Designing a nanobody against a DUF2384 domain-containing protein

How does a binder hold on to a largely helical surface where oily side chains lie among charged groups and backbone atoms? Burying hydrocarbon is generally favorable, but a polar group stripped of water needs a new partner. Here that problem is posed by a DUF2384 domain-containing protein from Spirosomataceae.

Target sequence: MRKSVFGRYEPLIRDKISIVLSSRRGVDAVLFFDLAELSGYKREEIAPLFDTSLKTLLRYKETKRKLSPTTGELALKMLALFQHGEAIFGSIAEFRSWLDAPAYGLGNQRPFELMQTSGGIDLIDDELTRIEFGALA

Starting nanobody sequence: EVQLVESGGGLVQAGGSLRLSCAASGSSSNRIVQRWYRQAPGKQRELVASILRSGRTLYVDSVKGRFTISRDNAENTLYLQMNSLKPEDTAVYYCWDLRFHGTLKEYWGQGTQVTVSS

The two are predicted to dock like this:
């Protein structure tokens, strides 16, 4: 069985402080490839979100080079976002469908298009929280 | 084609109890979250309680410890157990259900009146 990507990275994404500390230490570039596999997006769709090329990411993986702190943080936050979305929608595929369509609570933006920045991921996660908790959030 | 039908409302004296039910027609698939809302005369509709896909429950502060939201997935029914009722709980209570079928779609019941006399 393929190990769960969420299980492999659980200590790194457990909470906000873990994400920050792990990104500062540096995460292996392999995280990008694990994230692409988990999400069901093609590598070519995900790589542009990280402001780098797929060729560069492949080289980093081959040379066991770590992602920069900002790229690593973005990758870890994105993984945590998929974990949250899966819990709400019941599957990664259903969450991906939501990411790909205009979302009313995000001004009819496609949430996928907001994932290029840490702040955009925060906006998506806030919307997921509003979906869960409503006014109590 | 989801229909939600509330029942169990009525008149009760302060300190009493009521149990609201919300029966859903159709499949329970793709359910995201379920909630109870209420609307008192002259006021805006407000959230009372939520139950998440995980089963985790959340309550507005004014009902914590007195109200319990629950569901029976086999019967496709949402419940609100209301204990220690106060005149301030008088309202029309609505169940609410959020589903995802390519878009998020919310469904509302017709409402059931709860009246708490002093």
């Amino acid at each position: 069985m393929r190990k769960s990507v969420f299980g492999r990275y659980e200590p790194l994404i457990r909470d906000k402080i873990s994400i920050v500390l792990s990104s500062r230490r540096g995460v292996d570039a392999v995280l990008f490839f694990d994230l692409a596999e988990l999400s069901g997006y093609k590598r070519e769709e995900i790589a542009p979100l990280f402001d780098t090329s797929l060729k560069t990411l492949l080289r980093y993986k081959e040379t066991k080079r770590k992602l920069s702190p900002t790229t690593g943080e973005l990758a870890l936050k994105m993984l945590a976002l998929f974990q949250h979305g899966e819990a709400i929608f019941g599957s990664i595929a259903e969450f991906r469908s939501w990411l790909d369509a205009p979302a009313y609570g995000l001004g009819n933006q496609r949430p996928f298009e907001l994932m290029q920045t840490s702040g955009g991921i925060d906006l998506i996660d806030d919307e997921l929280t509003r979906i869960e908790f409503g006014a109590l959030a | 084609e989801v229909q939600l039908v509330e029942s169990g409302g009525g008149l009760v004296q302060a300190g009493g109890s009521l149990r609201l039910s919300c029966a859903a027609s159709g499949s329970s698939s793709n359910r995201i979250v379920q909630r109870w809302y209420r609307q008192a005369p002259g006021k805006q509709r407000e959230l009372v309680a939520s139950i998440l896909r995980s089963g985790r429950t959340l309550y507005v502060d004014s009902v914590k410890g007195r109200f319990t939201i629950s569901r029976d997935n086999a019967e496709n029914t949402l419940y609100l157990q209301m204990n220690s009722l106060k005149p301030e709980d008088t309202a029309v209570y609505y169940c609410w259900d959020l589903r995802f079928h390519g878009t998020l779609k919310e469904y509302w019941g017709q409402g059931t009146q709860v009246t708490v006399s002093s």

All structures and outcomes here come from computed predictions, not measurements. Numbering is sequential along each chain and follows no antibody scheme. Each round edits the baseline, the best design so far, and CDR1, CDR2 and CDR3 are the nanobody's binding loops.

1. Problem: The binder's Phe100, in CDR3, rests against the target's Phe89, Glu94, Ser97 and Trp98. How does binding shift, if at all, on changing phenylalanine 100 to tryptophan? Solution: It is predicted to shift upward, and the edit enters the baseline. Trp100 keeps those contacts and adds hydrogen bonds to Glu94 and Ser97. Elsewhere, binder Arg53 reaches target Phe89, while binder Val60 leaves target Leu136. A larger ring with an NH donor probably suits this partly aromatic, partly polar patch.

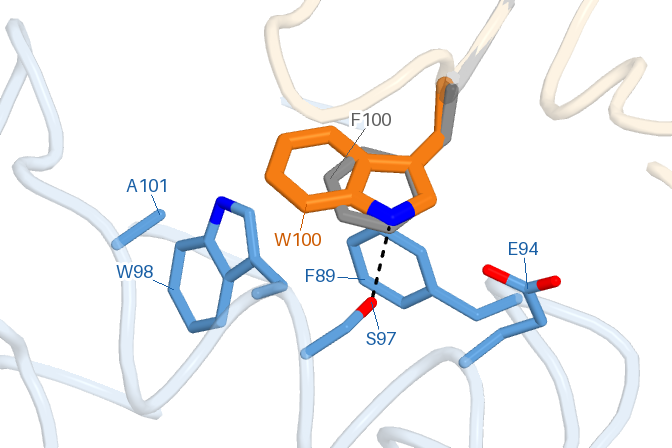
Phenylalanine 100 to tryptophan, with the old side chain gray, the new one orange, and target Phe89, Glu94, Ser97, Trp98 and Ala101 blue. Here and below, any dashes link polar atoms that lie close in one sampled model; the text counts only contacts that most of the models share.

2. Problem: The binder's Arg53, in CDR2, lies against target Phe89 and Gly90. Say we change arginine 53 to phenylalanine: gain, loss, or no real change? Solution: A large predicted loss, so the baseline stands. Phe53 touches Gly90 but not Phe89, suggesting that in this setting the rigid ring fits less well than the flexible arginine.

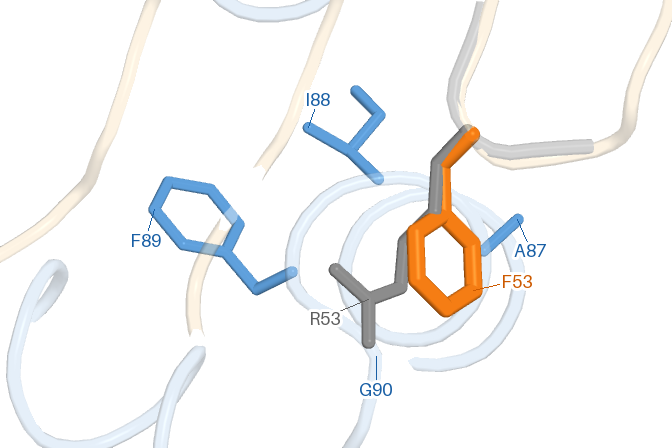
Arginine 53 to phenylalanine, beside target Ala87, Ile88, Phe89 and Gly90.

3. Problem: With Arg53 still on target Phe89 and Gly90, should arginine 53 to glutamine go into affinity maturation? Solution: No; it is predicted to undermine binding. Gln53 only grazes target Ile88, and binder Arg35 loses a hydrogen bond to the backbone of target Glu132. The shorter side chain may be unable to replace arginine's packing.

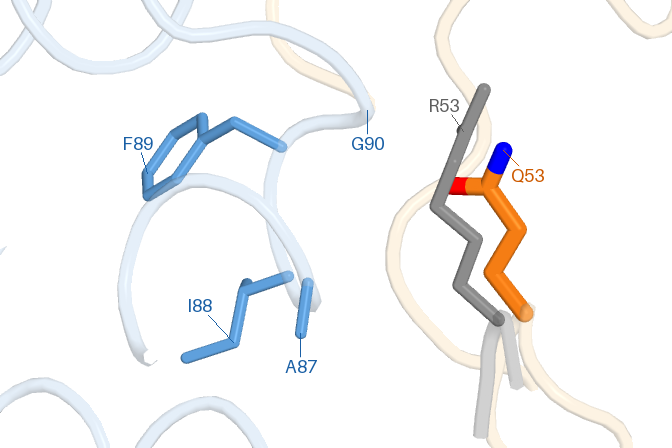
Arginine 53 to glutamine, beside target Ala87, Ile88, Phe89 and Gly90.

4. Problem: The binder's Leu52, in CDR2, leans on target Glu132. Would changing leucine 52 to valine loosen the grip? Solution: No, the modelled grip stays about the same, and leucine remains. Val52 touches target Glu132 and Phe133, which also gain contacts from binder Val33 and Ser50 respectively. Binder Arg35 adds a hydrogen bond to the backbone of target Arg130. These additions bring no clear benefit.

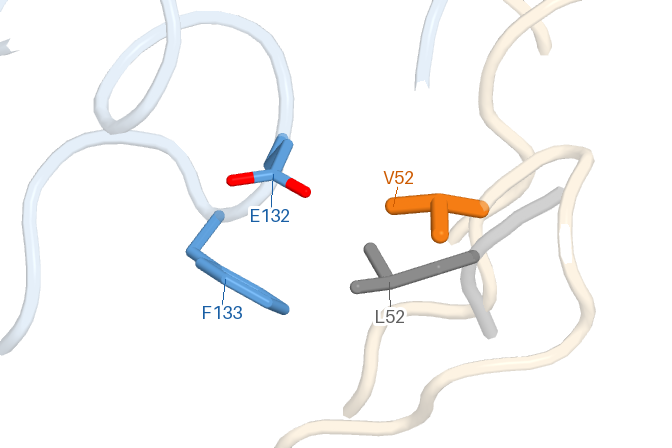
Leucine 52 to valine, with target Glu132 and Phe133.

5. Problem: Starting again from Leu52 against target Glu132, which way, if any, does leucine 52 to isoleucine move binding? Solution: Upward in the prediction, and the edit is kept. Ile52 contacts target Ala87 and Ile88 as well as Glu132. Binder Ser50 and Arg53 gain hydrogen bonds to the target backbone at Glu132 and Phe89 respectively, and binder Val33 meets target Ile131, although Trp100 loses its bond to target Glu94. Isoleucine branches early like valine but is longer, which may let it span both sides of the site.

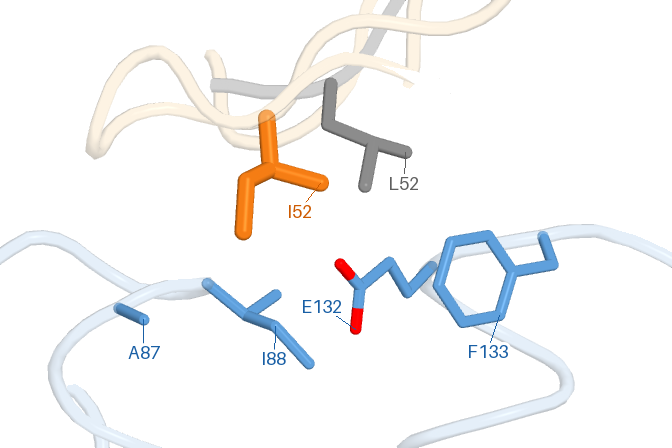
Leucine 52 to isoleucine, with target Ala87, Ile88, Glu132 and Phe133.

6. Problem: The binder's Ser54, in CDR2, sits against target Ala87, and their backbones share a hydrogen bond. Suppose we change serine 54 to asparagine: gain, loss, or neither? Solution: A predicted loss, so serine stays. Asn54 still touches Ala87, but the bond between the backbones disappears, which is the likely cost.

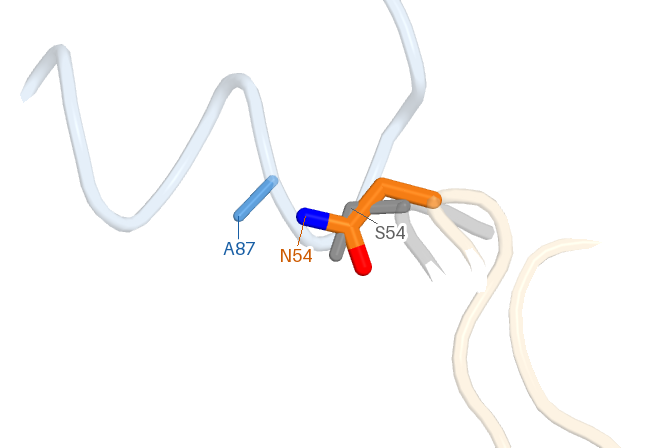
Serine 54 to asparagine, next to target Ala87.

7. Problem: In CDR2, Arg53 contacts target Phe89 and Gly90 and bonds to the Phe89 backbone, while Leu58 rests on target Phe133. Should arginine 53 to lysine and leucine 58 to asparagine go forward together? Solution: Yes; the pair is predicted to boost binding and joins the baseline. Lys53 keeps the packing without the hydrogen bond, and Asn58 still meets Phe133. The contacts do not explain the gain, and neither edit can be credited alone.

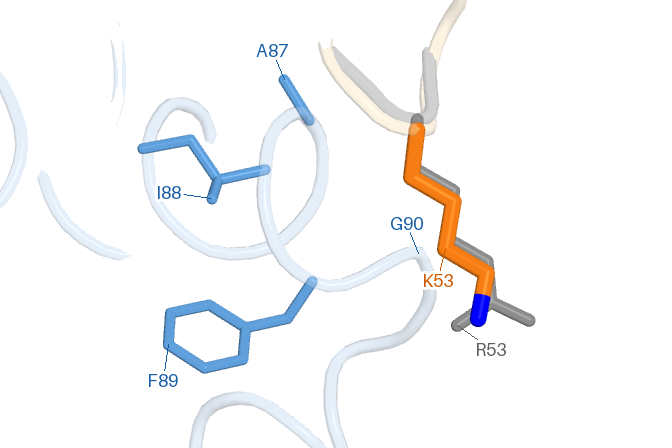
Arginine 53 to lysine, beside target Ala87, Ile88, Phe89 and Gly90.

8. Problem: The binder's Ile52 nestles among target Ala87, Ile88 and Glu132. If we change isoleucine 52 to lysine, does the binder lose grip? Solution: Yes, the predicted grip loosens greatly, and isoleucine stays. Lys52 forms a salt bridge with Glu132 and touches target Phe133, but leaves Ala87 and Ile88. Binder Ser54 loses its hydrogen bonds to Ala87, and binder Val33 leaves target Ile131. The new charge pair apparently cannot repay these losses.

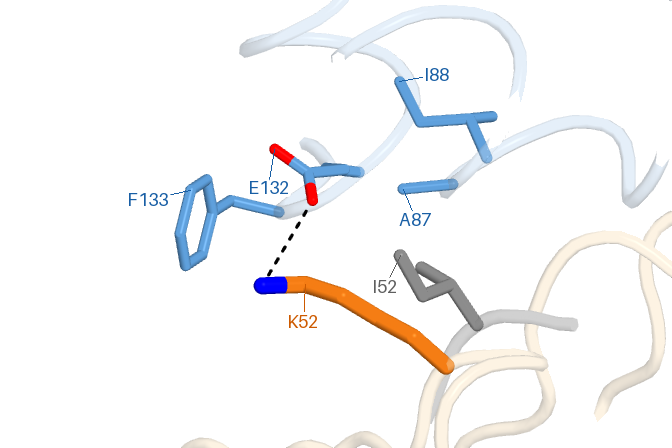
Isoleucine 52 to lysine, with target Ala87, Ile88, Glu132 and Phe133.

9. Problem: The binder's Lys53 lies along target Phe89 and Gly90. How does binding respond, if at all, to changing lysine 53 to leucine? Solution: It is predicted to shift downward, so lysine remains. Leu53 touches the same residues, but binder Ser54 loses a hydrogen bond to the backbone of target Ala87. Whether that accounts for the decline is unclear.

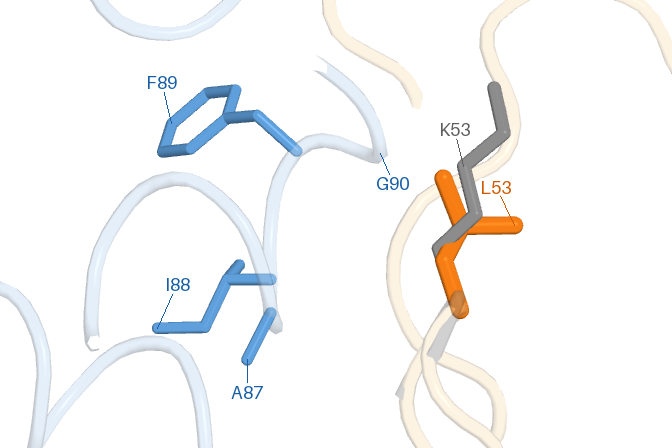
Lysine 53 to leucine, beside target Ala87, Ile88, Phe89 and Gly90.

10. Problem: The binder's Ile32, in CDR1, covers target Ile88 and Phe89, and its Asn58 touches target Phe133. Say we change isoleucine 32 to valine and asparagine 58 to leucine: gain, loss, or no real change? Solution: A computed loss, and neither edit is kept. Both positions retain their partners. Valine may fill the hydrophobic contact less fully, or position 58 may prefer asparagine; this round cannot separate the two.

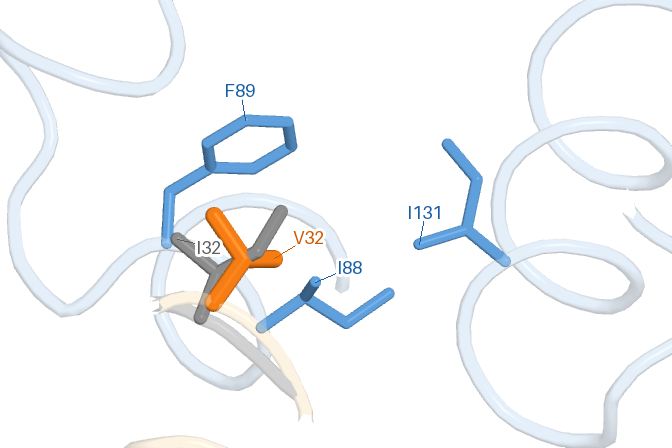
Isoleucine 32 to valine, with target Ile88, Phe89 and Ile131.

11. Problem: Ser50, in CDR2, hydrogen-bonds to the backbone of target Glu132, and Leu98, in CDR3, just brushes target Ile131. Should serine 50 to arginine and leucine 98 to asparagine be adopted? Solution: No; together they are expected to undermine binding severely. Arg50 keeps the bond and adds packing against target Glu132 and Phe133, while Asn98 remains marginal. Crowding by arginine or loss of leucine's hydrophobic support is possible, but the contacts establish neither.

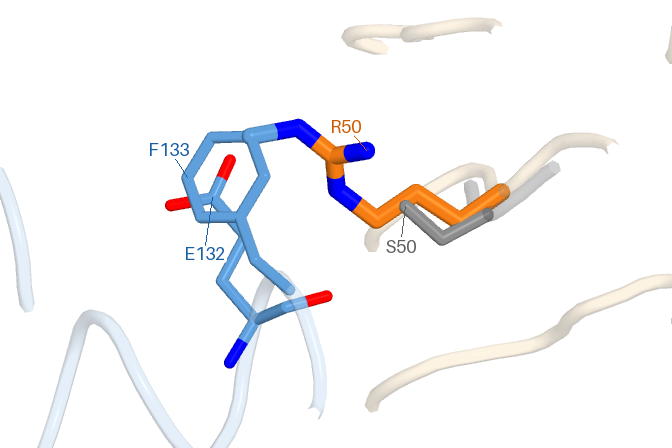
Serine 50 to arginine, with target Glu132 and Phe133.

12. Problem: Return to binder Lys53, against target Phe89 and Gly90. Would changing lysine 53 to phenylalanine cost any grip? Solution: No, the predicted grip is about the same, and the baseline keeps lysine. Phe53 touches both residues, whereas in round 2 it misses Phe89, so the ring's fit may depend on its neighbors. Binder Ser54 loses the same bond to target Ala87 as in round 9, making that loss alone a poor explanation for leucine's result.

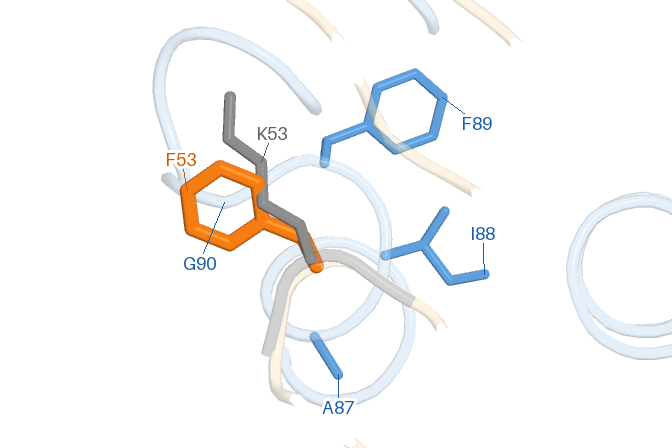
Lysine 53 to phenylalanine, beside target Ala87, Ile88, Phe89 and Gly90.

13. Problem: The binder's Ser54 touches target Ala87 and bonds to its backbone through both main chain and side chain. Does serine 54 to glutamate shift binding? Solution: It doesn't shift appreciably in the prediction, so serine stays. Glu54 gives up the side-chain bond but keeps the packing and the bond between backbones. Set beside asparagine's result, this suggests that the backbone pairing matters more.

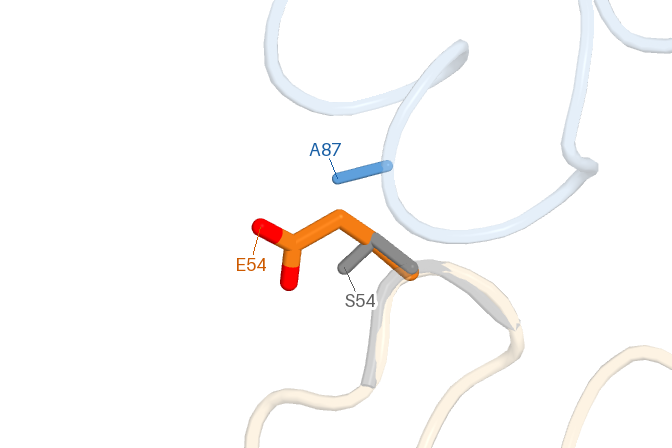
Serine 54 to glutamate, next to target Ala87.

14. Problem: The binder's Arg56, in CDR2, forms a salt bridge with target Glu132. Suppose we change arginine 56 to tyrosine: gain, loss, or neither? Solution: A predicted loss, and arginine is retained. Tyr56 hardly reaches Glu132, and losing the complementary charge is the likely cause.

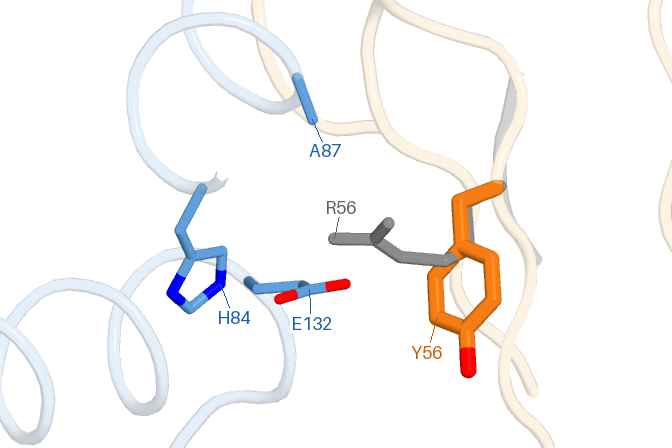
Arginine 56 to tyrosine, with target His84, Ala87 and Glu132.

15. Problem: The binder's Ile52 spans target Ala87, Ile88 and Glu132. Should isoleucine 52 to threonine go into the design? Solution: No; it is predicted to weaken binding. Thr52 touches Ile88 and Glu132 and hydrogen-bonds to the Ala87 backbone. Binder Val33 now meets Glu132, while binder Arg35 bonds to that residue's backbone and touches target Phe133. Even so, a smaller, polar side chain seems a poor substitute for isoleucine's hydrophobic bulk.

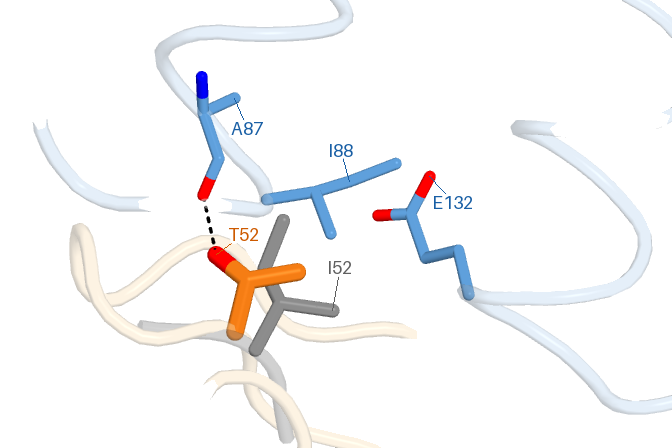
Isoleucine 52 to threonine, with target Ala87, Ile88 and Glu132.

The best design is the baseline from round 7, carrying Ile52, Lys53, Asn58 and Trp100. It is predicted to bind far better than the starting nanobody, and its interface is modelled with confidence.

Final sequence: EVQLVESGGGLVQAGGSLRLSCAASGSSSNRIVQRWYRQAPGKQRELVASIIKSGRTNYVDSVKGRFTISRDNAENTLYLQMNSLKPEDTAVYYCWDLRWHGTLKEYWGQGTQVTVSS

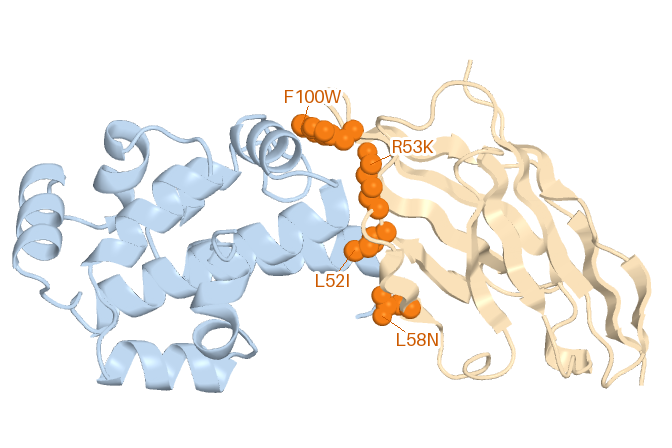
The final complex, with the target pale blue, the binder pale orange, and side chains that differ from the start as orange spheres.

What, then, does this target want? The predictions favor tryptophan at binder position 100, lying against target Phe89, Trp98 and Ala101 and bonding to Ser97. They favor isoleucine at 52, reaching from target Ala87 and Ile88 to Glu132, and a positive arginine at 56 to pair with Glu132. Position 54 should preserve the backbone bond to target Ala87, as serine and glutamate do. Lys53 and Asn58 are favored as a pair, with phenylalanine tolerated at 53 in the final setting. Around these, binder Ile32, Val33 and Leu104 supply hydrophobic contacts, while Arg35 and Ser50 bond to the target backbone.

The predictions disfavor lysine or threonine at 52, glutamine or leucine at 53, asparagine at 54 and tyrosine at 56, along with the pairs Val32 with Leu58 and Arg50 with Asn98. Above all, they argue against trading well-fitted hydrophobic packing at position 52 for an extra polar contact.